Mutational analysis of a minibinder against an Enterobacteriaceae cytochrome

The binder covered a surface of the target, a cytochrome from Enterobacteriaceae, that comprised a charged helical patch, a neighbouring helix and strand, and a hydrophobic strand leading into the C-terminal region. The 83-residue starting design met this surface with its first helix, three strands and nearby loops. All structures and effects described here were computed, and none has been confirmed by experiment.

Target sequence: MTNETKPLTDFDQMMKDLSAENKPVEFGKYTFYVRPMTVAEYNIHTENDDKLSRDEETIFRCTMNKDGSQMFTNIEQVKLLNVQLRRVLIGNIAHLTLYIDPAVFEKK

Starting binder sequence: SERRRRMRRVIRRIVEYVKDLIENPDINILLAIKFDSQEAAQALKDALGELFGDDPPDADVYKNPDGNEVFVAIEIYRRKRRR

Folding the sequences together gives this model.
Amino acid sequence: MTNETKPLTDFDQMMKDLSAENKPVEFGKYTFYVRPMTVAEYNIHTENDDKLSRDEETIFRCTMNKDGSQMFTNIEQVKLLNVQLRRVLIGNIAHLTLYIDPAVFEKK
Amino acid sequence: SERRRRMRRVIRRIVEYVKDLIENPDINILLAIKFDSQEAAQALKDALGELFGDDPPDADVYKNPDGNEVFVAIEIYRRKRRR
């Protein structure tokens, strides 16, 4: 006897909703879509001391097609990106993941 | 000159905030701070370099090439103490 369907948890529904809000990032005539890291991905990123490897892995995981599917199917594709595109993608992913508005520091 | 004084004050406060984060041994941190200009972002990066000398936090300025967004992404690693 097996359950025919399982309802999505509130957490599963939240993750679906958030993926629909991926940020467009323009680079020349191309548009890339990025999402923030999850908590688990954040921990993996910040525990990796190899900046090149950690940035490539984060770009691989957090860069999406417009429809929300993962853009890269193989991390080797990320290694082919030019340096400026790498910087643009990783910077935007970091900004989405955790940022502080400098206005917080303008008051006392 | 008033705008310049305000920006220096904001930069100083951000640096003190980062200093407090580095003193926290419990977690690794990646955060970004958004600025209105590349000059302000660079000033923060420079101030972090001055405060920490030979061992600054990993901080870099990012600018979207087709947009107006400029930010500093800062990576702070939990300090490990050894004898």

Mutations always refer to the binder. Each variant was made from, and compared with, the parent sequence, meaning the best design up to that point.

1. I27->K + Y77->R improved predicted binding, and both were carried forward. Binder loop residue Y77 had rested against target R54 and hydrogen-bonded to it. Arginine instead formed a salt bridge with target D49 and hydrogen bonds to the target backbone at T46 and N48, which may have outweighed its closeness to the like-charged R54. Binder position 27 made no lasting contact in either form, but the mutations were not tested separately.

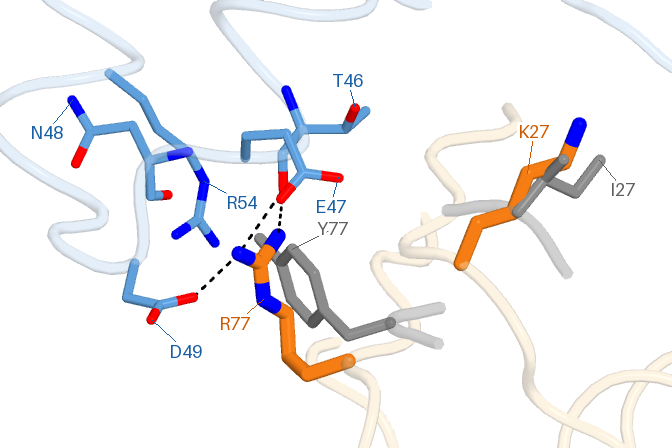
Y77->R and I27->K near target T46, N48, D49 and R54, with old side chains in gray, new ones in orange and target residues in blue. Dashes in these pictures mark polar contacts in a single prediction; a bond that most other predictions lack is treated as absent in the text.

2. Predicted binding was reduced by L30->I + F71->S + E75->Q + K80->Y, so the parent sequence was kept. On strand 1, binder I30 added contacts with target H45 and I90. On strand 3, serine gave up nearly all of binder F71's packing against target G91, N92 and H95, while Q75 exchanged salt bridges with target K51 and R54 for hydrogen bonds. Either loss could have contributed. Binder position 80 stayed out of contact.

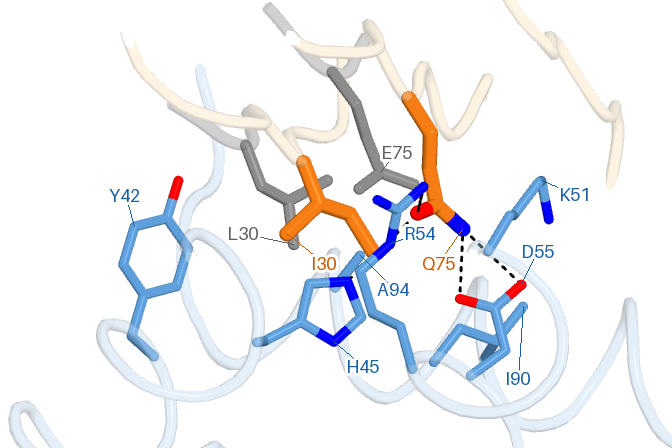
L30->I and E75->Q with target Y42, H45, K51, R54, D55, I90 and A94.

3. E69->V + E75->R greatly reduced predicted binding and was discarded. These strand 3 glutamates had formed salt bridges, binder E69 with target K23 and binder E75 with target K51 and R54. The variant could not be placed reliably on the target, so its contacts were unknown. Removing both acids and setting an arginine opposite two basic residues was plausibly unfavorable.

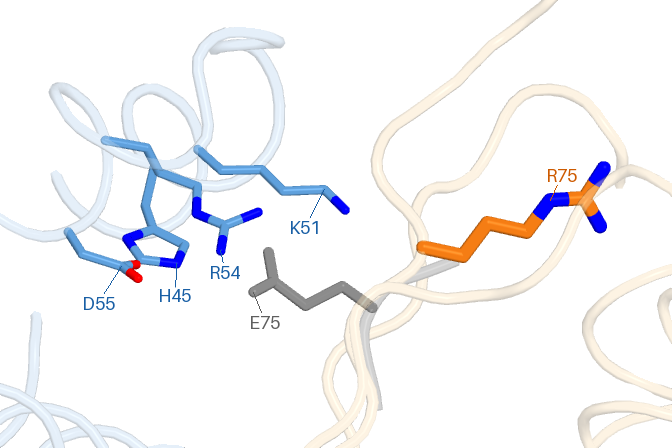
The site of E75->R, with target H45, K51, R54 and D55.

4. With Y62->A alone, predicted binding was improved, giving a new parent sequence. The strand 2 tyrosine had lain against target R87, I90 and G91, whereas alanine touched only R87. Nearby, binder D60 switched its salt bridge from target R87 to K51, and binder V61 lost its backbone hydrogen bond to R87. The lost contacts did not explain the gain; the ring may have fitted awkwardly against this helix.

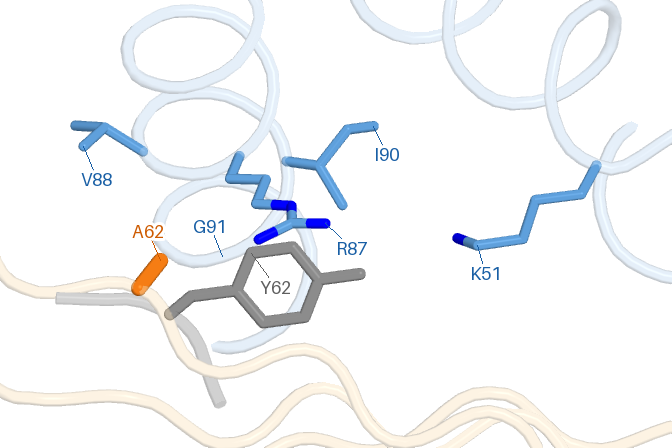
Y62->A beside target R87, V88, I90 and G91.

5. The variant L31->F + D66->A + E75->Q showed reduced predicted binding and was not kept. Binder F31, on strand 1, covered target L98 and I100 as leucine had. Alanine at loop position 66 removed a negative charge near target E26 and hydrogen-bonded to it through its backbone. Binder Q75 hydrogen-bonded to target H45, R54 and D55 but could not replace the glutamate's salt bridges, making it the likeliest source of the loss.

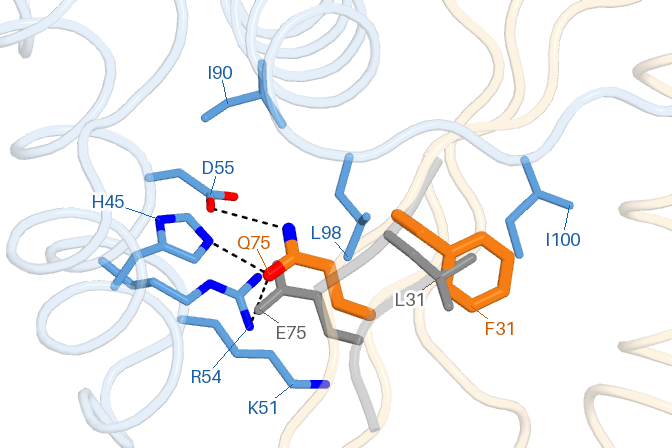
E75->Q and L31->F with target H45, K51, R54, D55, L98 and I100.

6. On its own, E75->Q greatly reduced predicted binding, and the parent sequence stood. Binder E75 had hydrogen-bonded to target H45 and paired with K51 and R54, despite the nearby acid D55. No reliable arrangement was obtained with glutamine. The charge therefore appeared important in this background, and the two additional mutations of variant 5 seemed to have cushioned its removal.

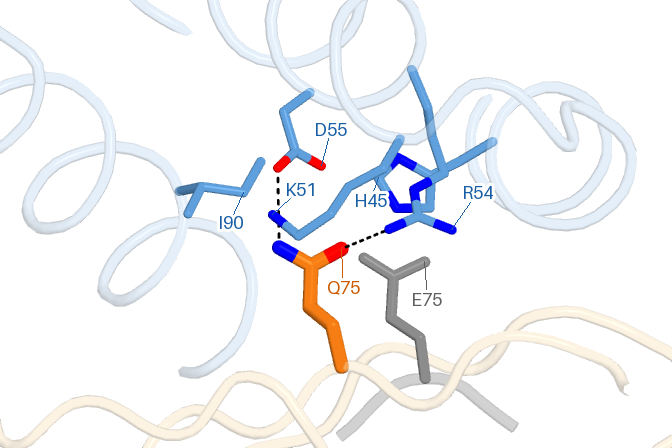
The site of E75->Q, with target H45, K51, R54 and D55.

7. K34->P + A62->L reduced predicted binding, and neither was retained. Proline shifted the contact of this strand 1 position from target H95 to Y99 and P102, and leucine reached target V88 and G91 instead of R87. Meanwhile, binder D60 lost its salt bridge to target K51, and binder N64 its hydrogen bond to target N92. These polar losses may have outweighed the new packing.

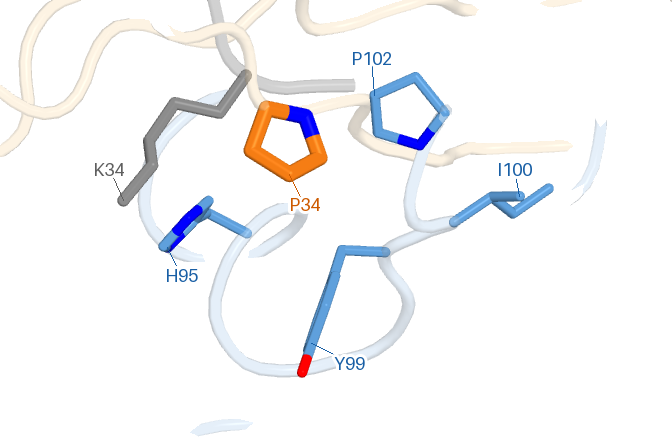
K34->P against target H95, Y99, I100 and P102.

8. Predicted binding was greatly reduced with E16->P + A62->L + E75->Q + R77->Y, which was set aside. Binder L62 again met target V88 and G91, but Q75 hydrogen-bonded only to target D55. Binder Y77 leaned on target K51 and R54, giving up the arginine's bonds to T46, N48 and D49. Binder position 16 lay outside the interface, although proline, lacking a backbone NH, could have disturbed helix 1.

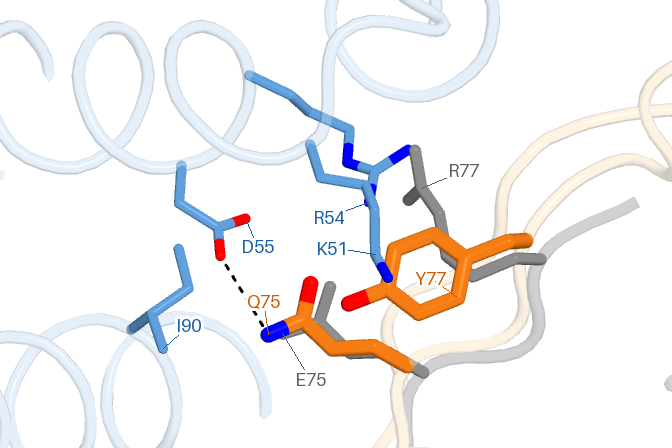
R77->Y and E75->Q near target K51, R54 and D55, with the old binder superimposed on the new pose.

9. K34->P + D66->A improved predicted binding, and both entered the parent sequence. Binder P34 again sat against target Y99 and P102. Binder A66 replaced an acid close to target E26, touching P24 and E26 and making a backbone hydrogen bond to the latter. Binder N64 also gained a hydrogen bond to the target P24 backbone. Since variant 7 shared the proline, D66->A was its better partner here, perhaps because it relieved charge repulsion.

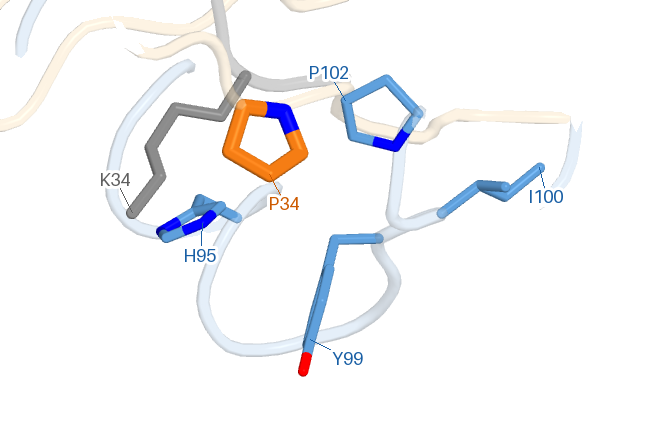
K34->P with target H95, Y99, I100 and P102.

10. L31->F + L51->N + E75->Q + R77->Q gave improved predicted binding, and all four were adopted. Binder F31 spanned target L98 and I100, where leucine had by now touched only L98. Binder Q75 hydrogen-bonded to target H45, R54 and D55, and binder Q77 to R54 and the D49 backbone. Binder K27 gained a salt bridge with target E47, while N51, in binder helix 2, made no lasting contact. Neutralizing positions 75 and 77 together removed like charges near target D55 and R54, which may explain why Q75 was tolerated here, unlike earlier.

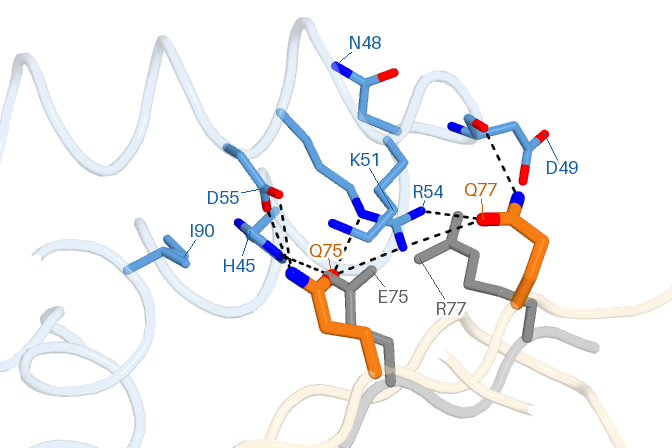
E75->Q and R77->Q among target H45, D49, K51, R54 and D55.

11. L30->F + F31->I + F71->Y greatly reduced predicted binding and was rejected. Binder F30 extended its packing to target M37, Y42 and I90, whereas I31 lost target I100. Binder Y71 hydrogen-bonded to target K23 and N92 but no longer lay against G91. The added contacts evidently did not compensate, possibly because a close fit at I100 and G91 mattered more.

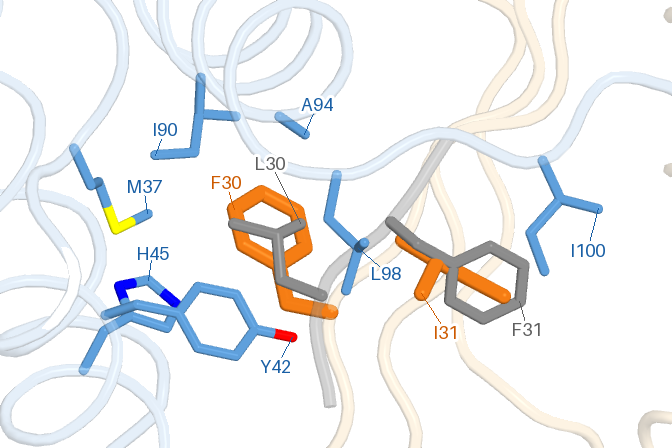
L30->F and F31->I with target M37, Y42, I90, A94, L98 and I100.

12. P65->E left predicted binding essentially unchanged, and the proline was kept. In its loop, binder P65 had touched target E26, while glutamate found no stable partner. That contact thus appeared to contribute little.

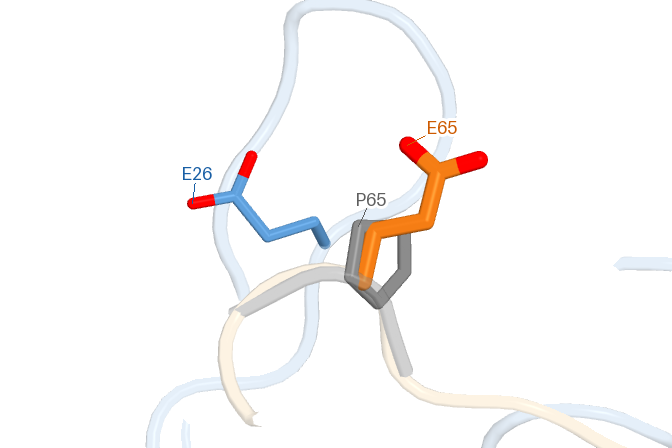
P65->E beside target E26.

13. Predicted binding was improved by P25->A + A62->L + G67->T, which became the parent sequence. Binder A62 had by then lost contact with the target, and leucine reached across to V88 and G91. In the binder's loops, T67 only grazed target K23 and P24, and position 25 made no lasting contact. The leucine's packing was a plausible contributor, but its presence in variants 7 and 8 suggested that any benefit depended on the surrounding sequence.

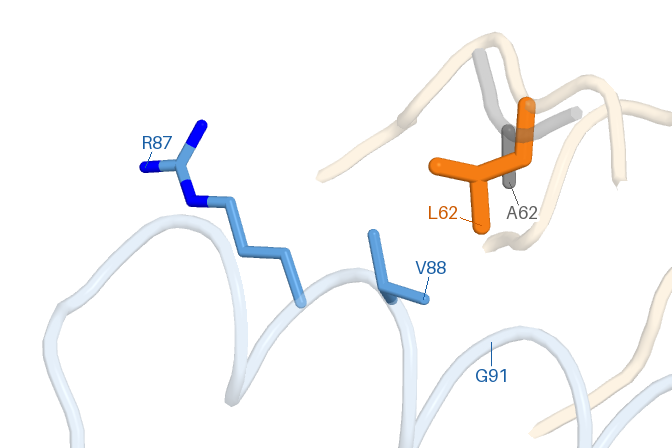
A62->L facing target R87, V88 and G91.

14. For K27->E + F31->Y + D60->E + N64->D, predicted binding was greatly reduced, and none was kept. Reversing the charge at binder position 27 replaced a salt bridge to target E47 with a like-charge pairing. Binder D64 touched target H95 but lost the asparagine's hydrogen bonds to N92 and the backbone of P24 and E26, perhaps because the aspartate side chain lacks a donor. Binder Y31 and E60 preserved the earlier contacts and seemed less likely causes.

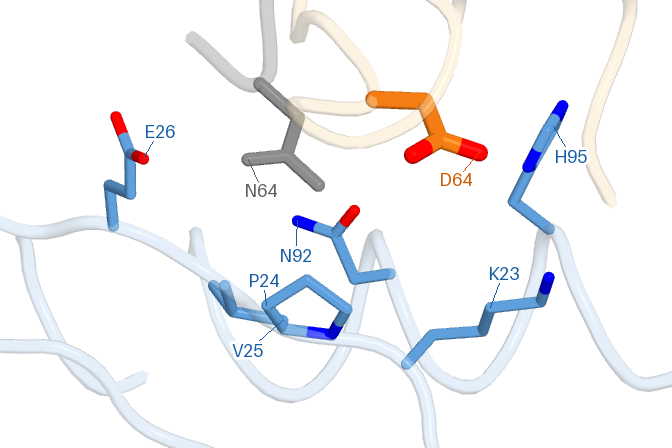
N64->D with target P24, E26, N92 and H95.

15. Predicted binding was about the same after E69->S, so the parent sequence remained. Binder E69 had paired with target K23 and rested on H95, whereas serine only brushed H95. This salt bridge appeared dispensable here, hinting that position 75 had been the larger problem in variant 3.

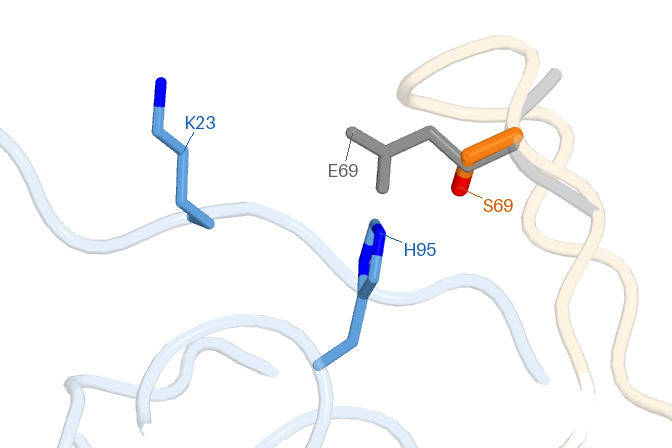
E69->S near target K23 and H95.

16. A32->Y + P65->G + A66->N greatly reduced predicted binding and was dropped. On strand 1, binder Y32 kept the alanine's backbone pairing with target L98 and I100 and added packing against L98 and Y99. In the binder loop, both G65 and N66 lost contact with target E26, and N64 lost its bond to the target P24 backbone. Crowding at the paired strands or a loosened loop could have been responsible.

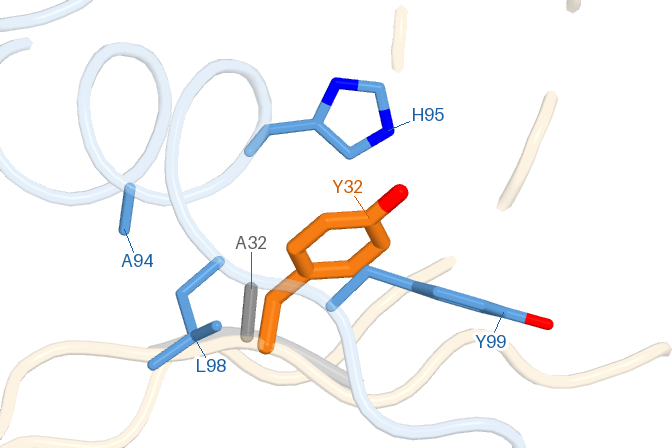
A32->Y against target A94, H95, L98 and Y99.

17. With R13->N + A32->F, predicted binding was greatly reduced, and the variant was not pursued. From helix 1, binder R13 had hydrogen-bonded to the target backbone at F105, E106 and K107; the shorter asparagine reached only F105. Binder F32 retained the strand pairing and contacted target A94, H95, L98 and Y99. Both aromatic replacements of A32 thus accompanied large losses, suggesting limited room, although neither was tested alone.

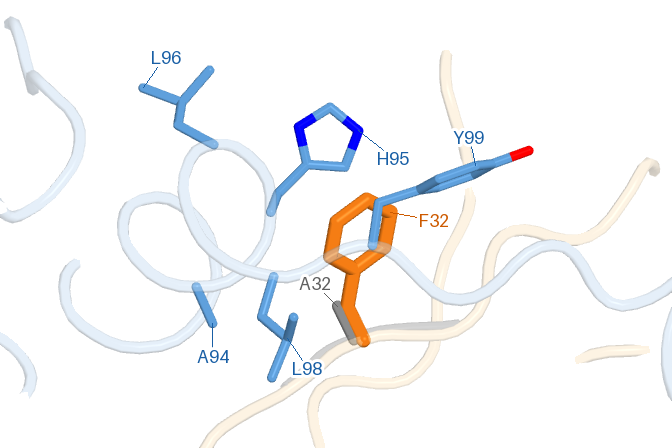
A32->F against target A94, H95, L96, L98 and Y99.

18. F35->M + L62->F + P65->E + Q77->Y reduced predicted binding, leaving the parent sequence in place. Binder loop residue M35 lost a marginal contact with target P102, and P65->E had been neutral alone. Binder F62 added contact with target R87, while Y77 traded hydrogen bonds to target D49 and R54 for packing against K51 and R54. The return of rings at positions 62 and 77 was a plausible cause, consistent with variants 1, 4 and 8.

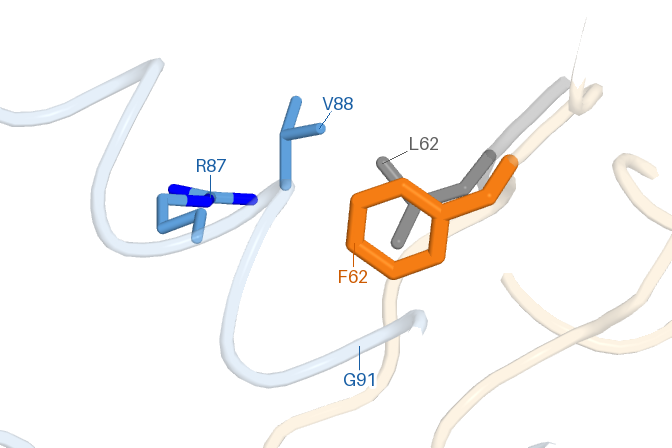
L62->F facing target R87, V88 and G91.

19. N28->L + I33->V + E69->N + F71->R greatly reduced predicted binding and was not adopted. No dependable arrangement emerged, so only the former contacts could be examined. Binder loop residue N28 had hydrogen-bonded to target T46, N48 and D49, a network that leucine could not fully reproduce, and binder F71 had covered target G91, N92 and H95. Losing these probably mattered more than shortening binder I33 beside target P102 or removing the E69 salt bridge.

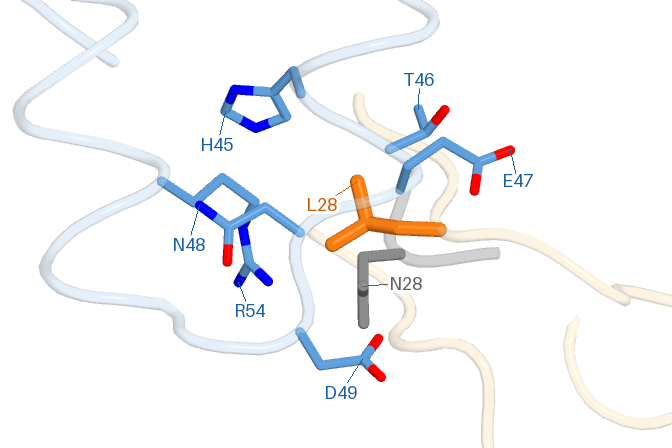
The site of N28->L, with target T46, E47, N48, D49 and R54.

The best design overall was variant 13, whose predicted binding was greatly improved over the start and whose interface was modelled with confidence. It carried P25->A + I27->K + L31->F + K34->P + L51->N + Y62->L + D66->A + G67->T + E75->Q + Y77->Q.

Final binder sequence: SERRRRMRRVIRRIVEYVKDLIENADKNILFAIPFDSQEAAQALKDALGENFGDDPPDADVLKNPATNEVFVAIQIQRRKRRR

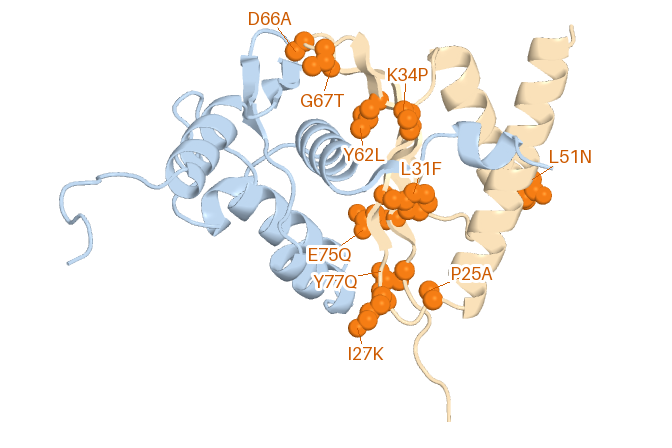
The whole final complex, with the target in pale blue, the binder in pale orange and side chains that differ from the start as orange spheres.

Taken together, the predictions favored a binder whose first strand paired with the backbone of target L98 and I100 through a small residue, A32, flanked by nonpolar L30, F31, I33 and P34. On binder helix 1, V10, I14 and Y17 gathered around target F105, and the long R13 reached the adjoining backbone. The target helix around G91 was best covered by binder F71 and an aliphatic residue at position 62, alanine or leucine depending on the background.

Around this core, the predictions favored binder K27 opposite target E47, an acid at position 60 opposite target R87, hydrogen-bonding asparagines at 28 and 64, and a small neutral residue at 66. The target's mixed charges at D49, K51, R54 and D55 suited binder E75 with R77 or, in the best design, glutamine at both positions. Binder positions 65 and 69 each tolerated the single substitution tried. Neutralizing position 75 alone was disfavored. So, on evidence mostly from combined mutations, were aromatic rings at binder positions 32, 62 and 77, acids at 27, 64 and 66, and replacement of F71.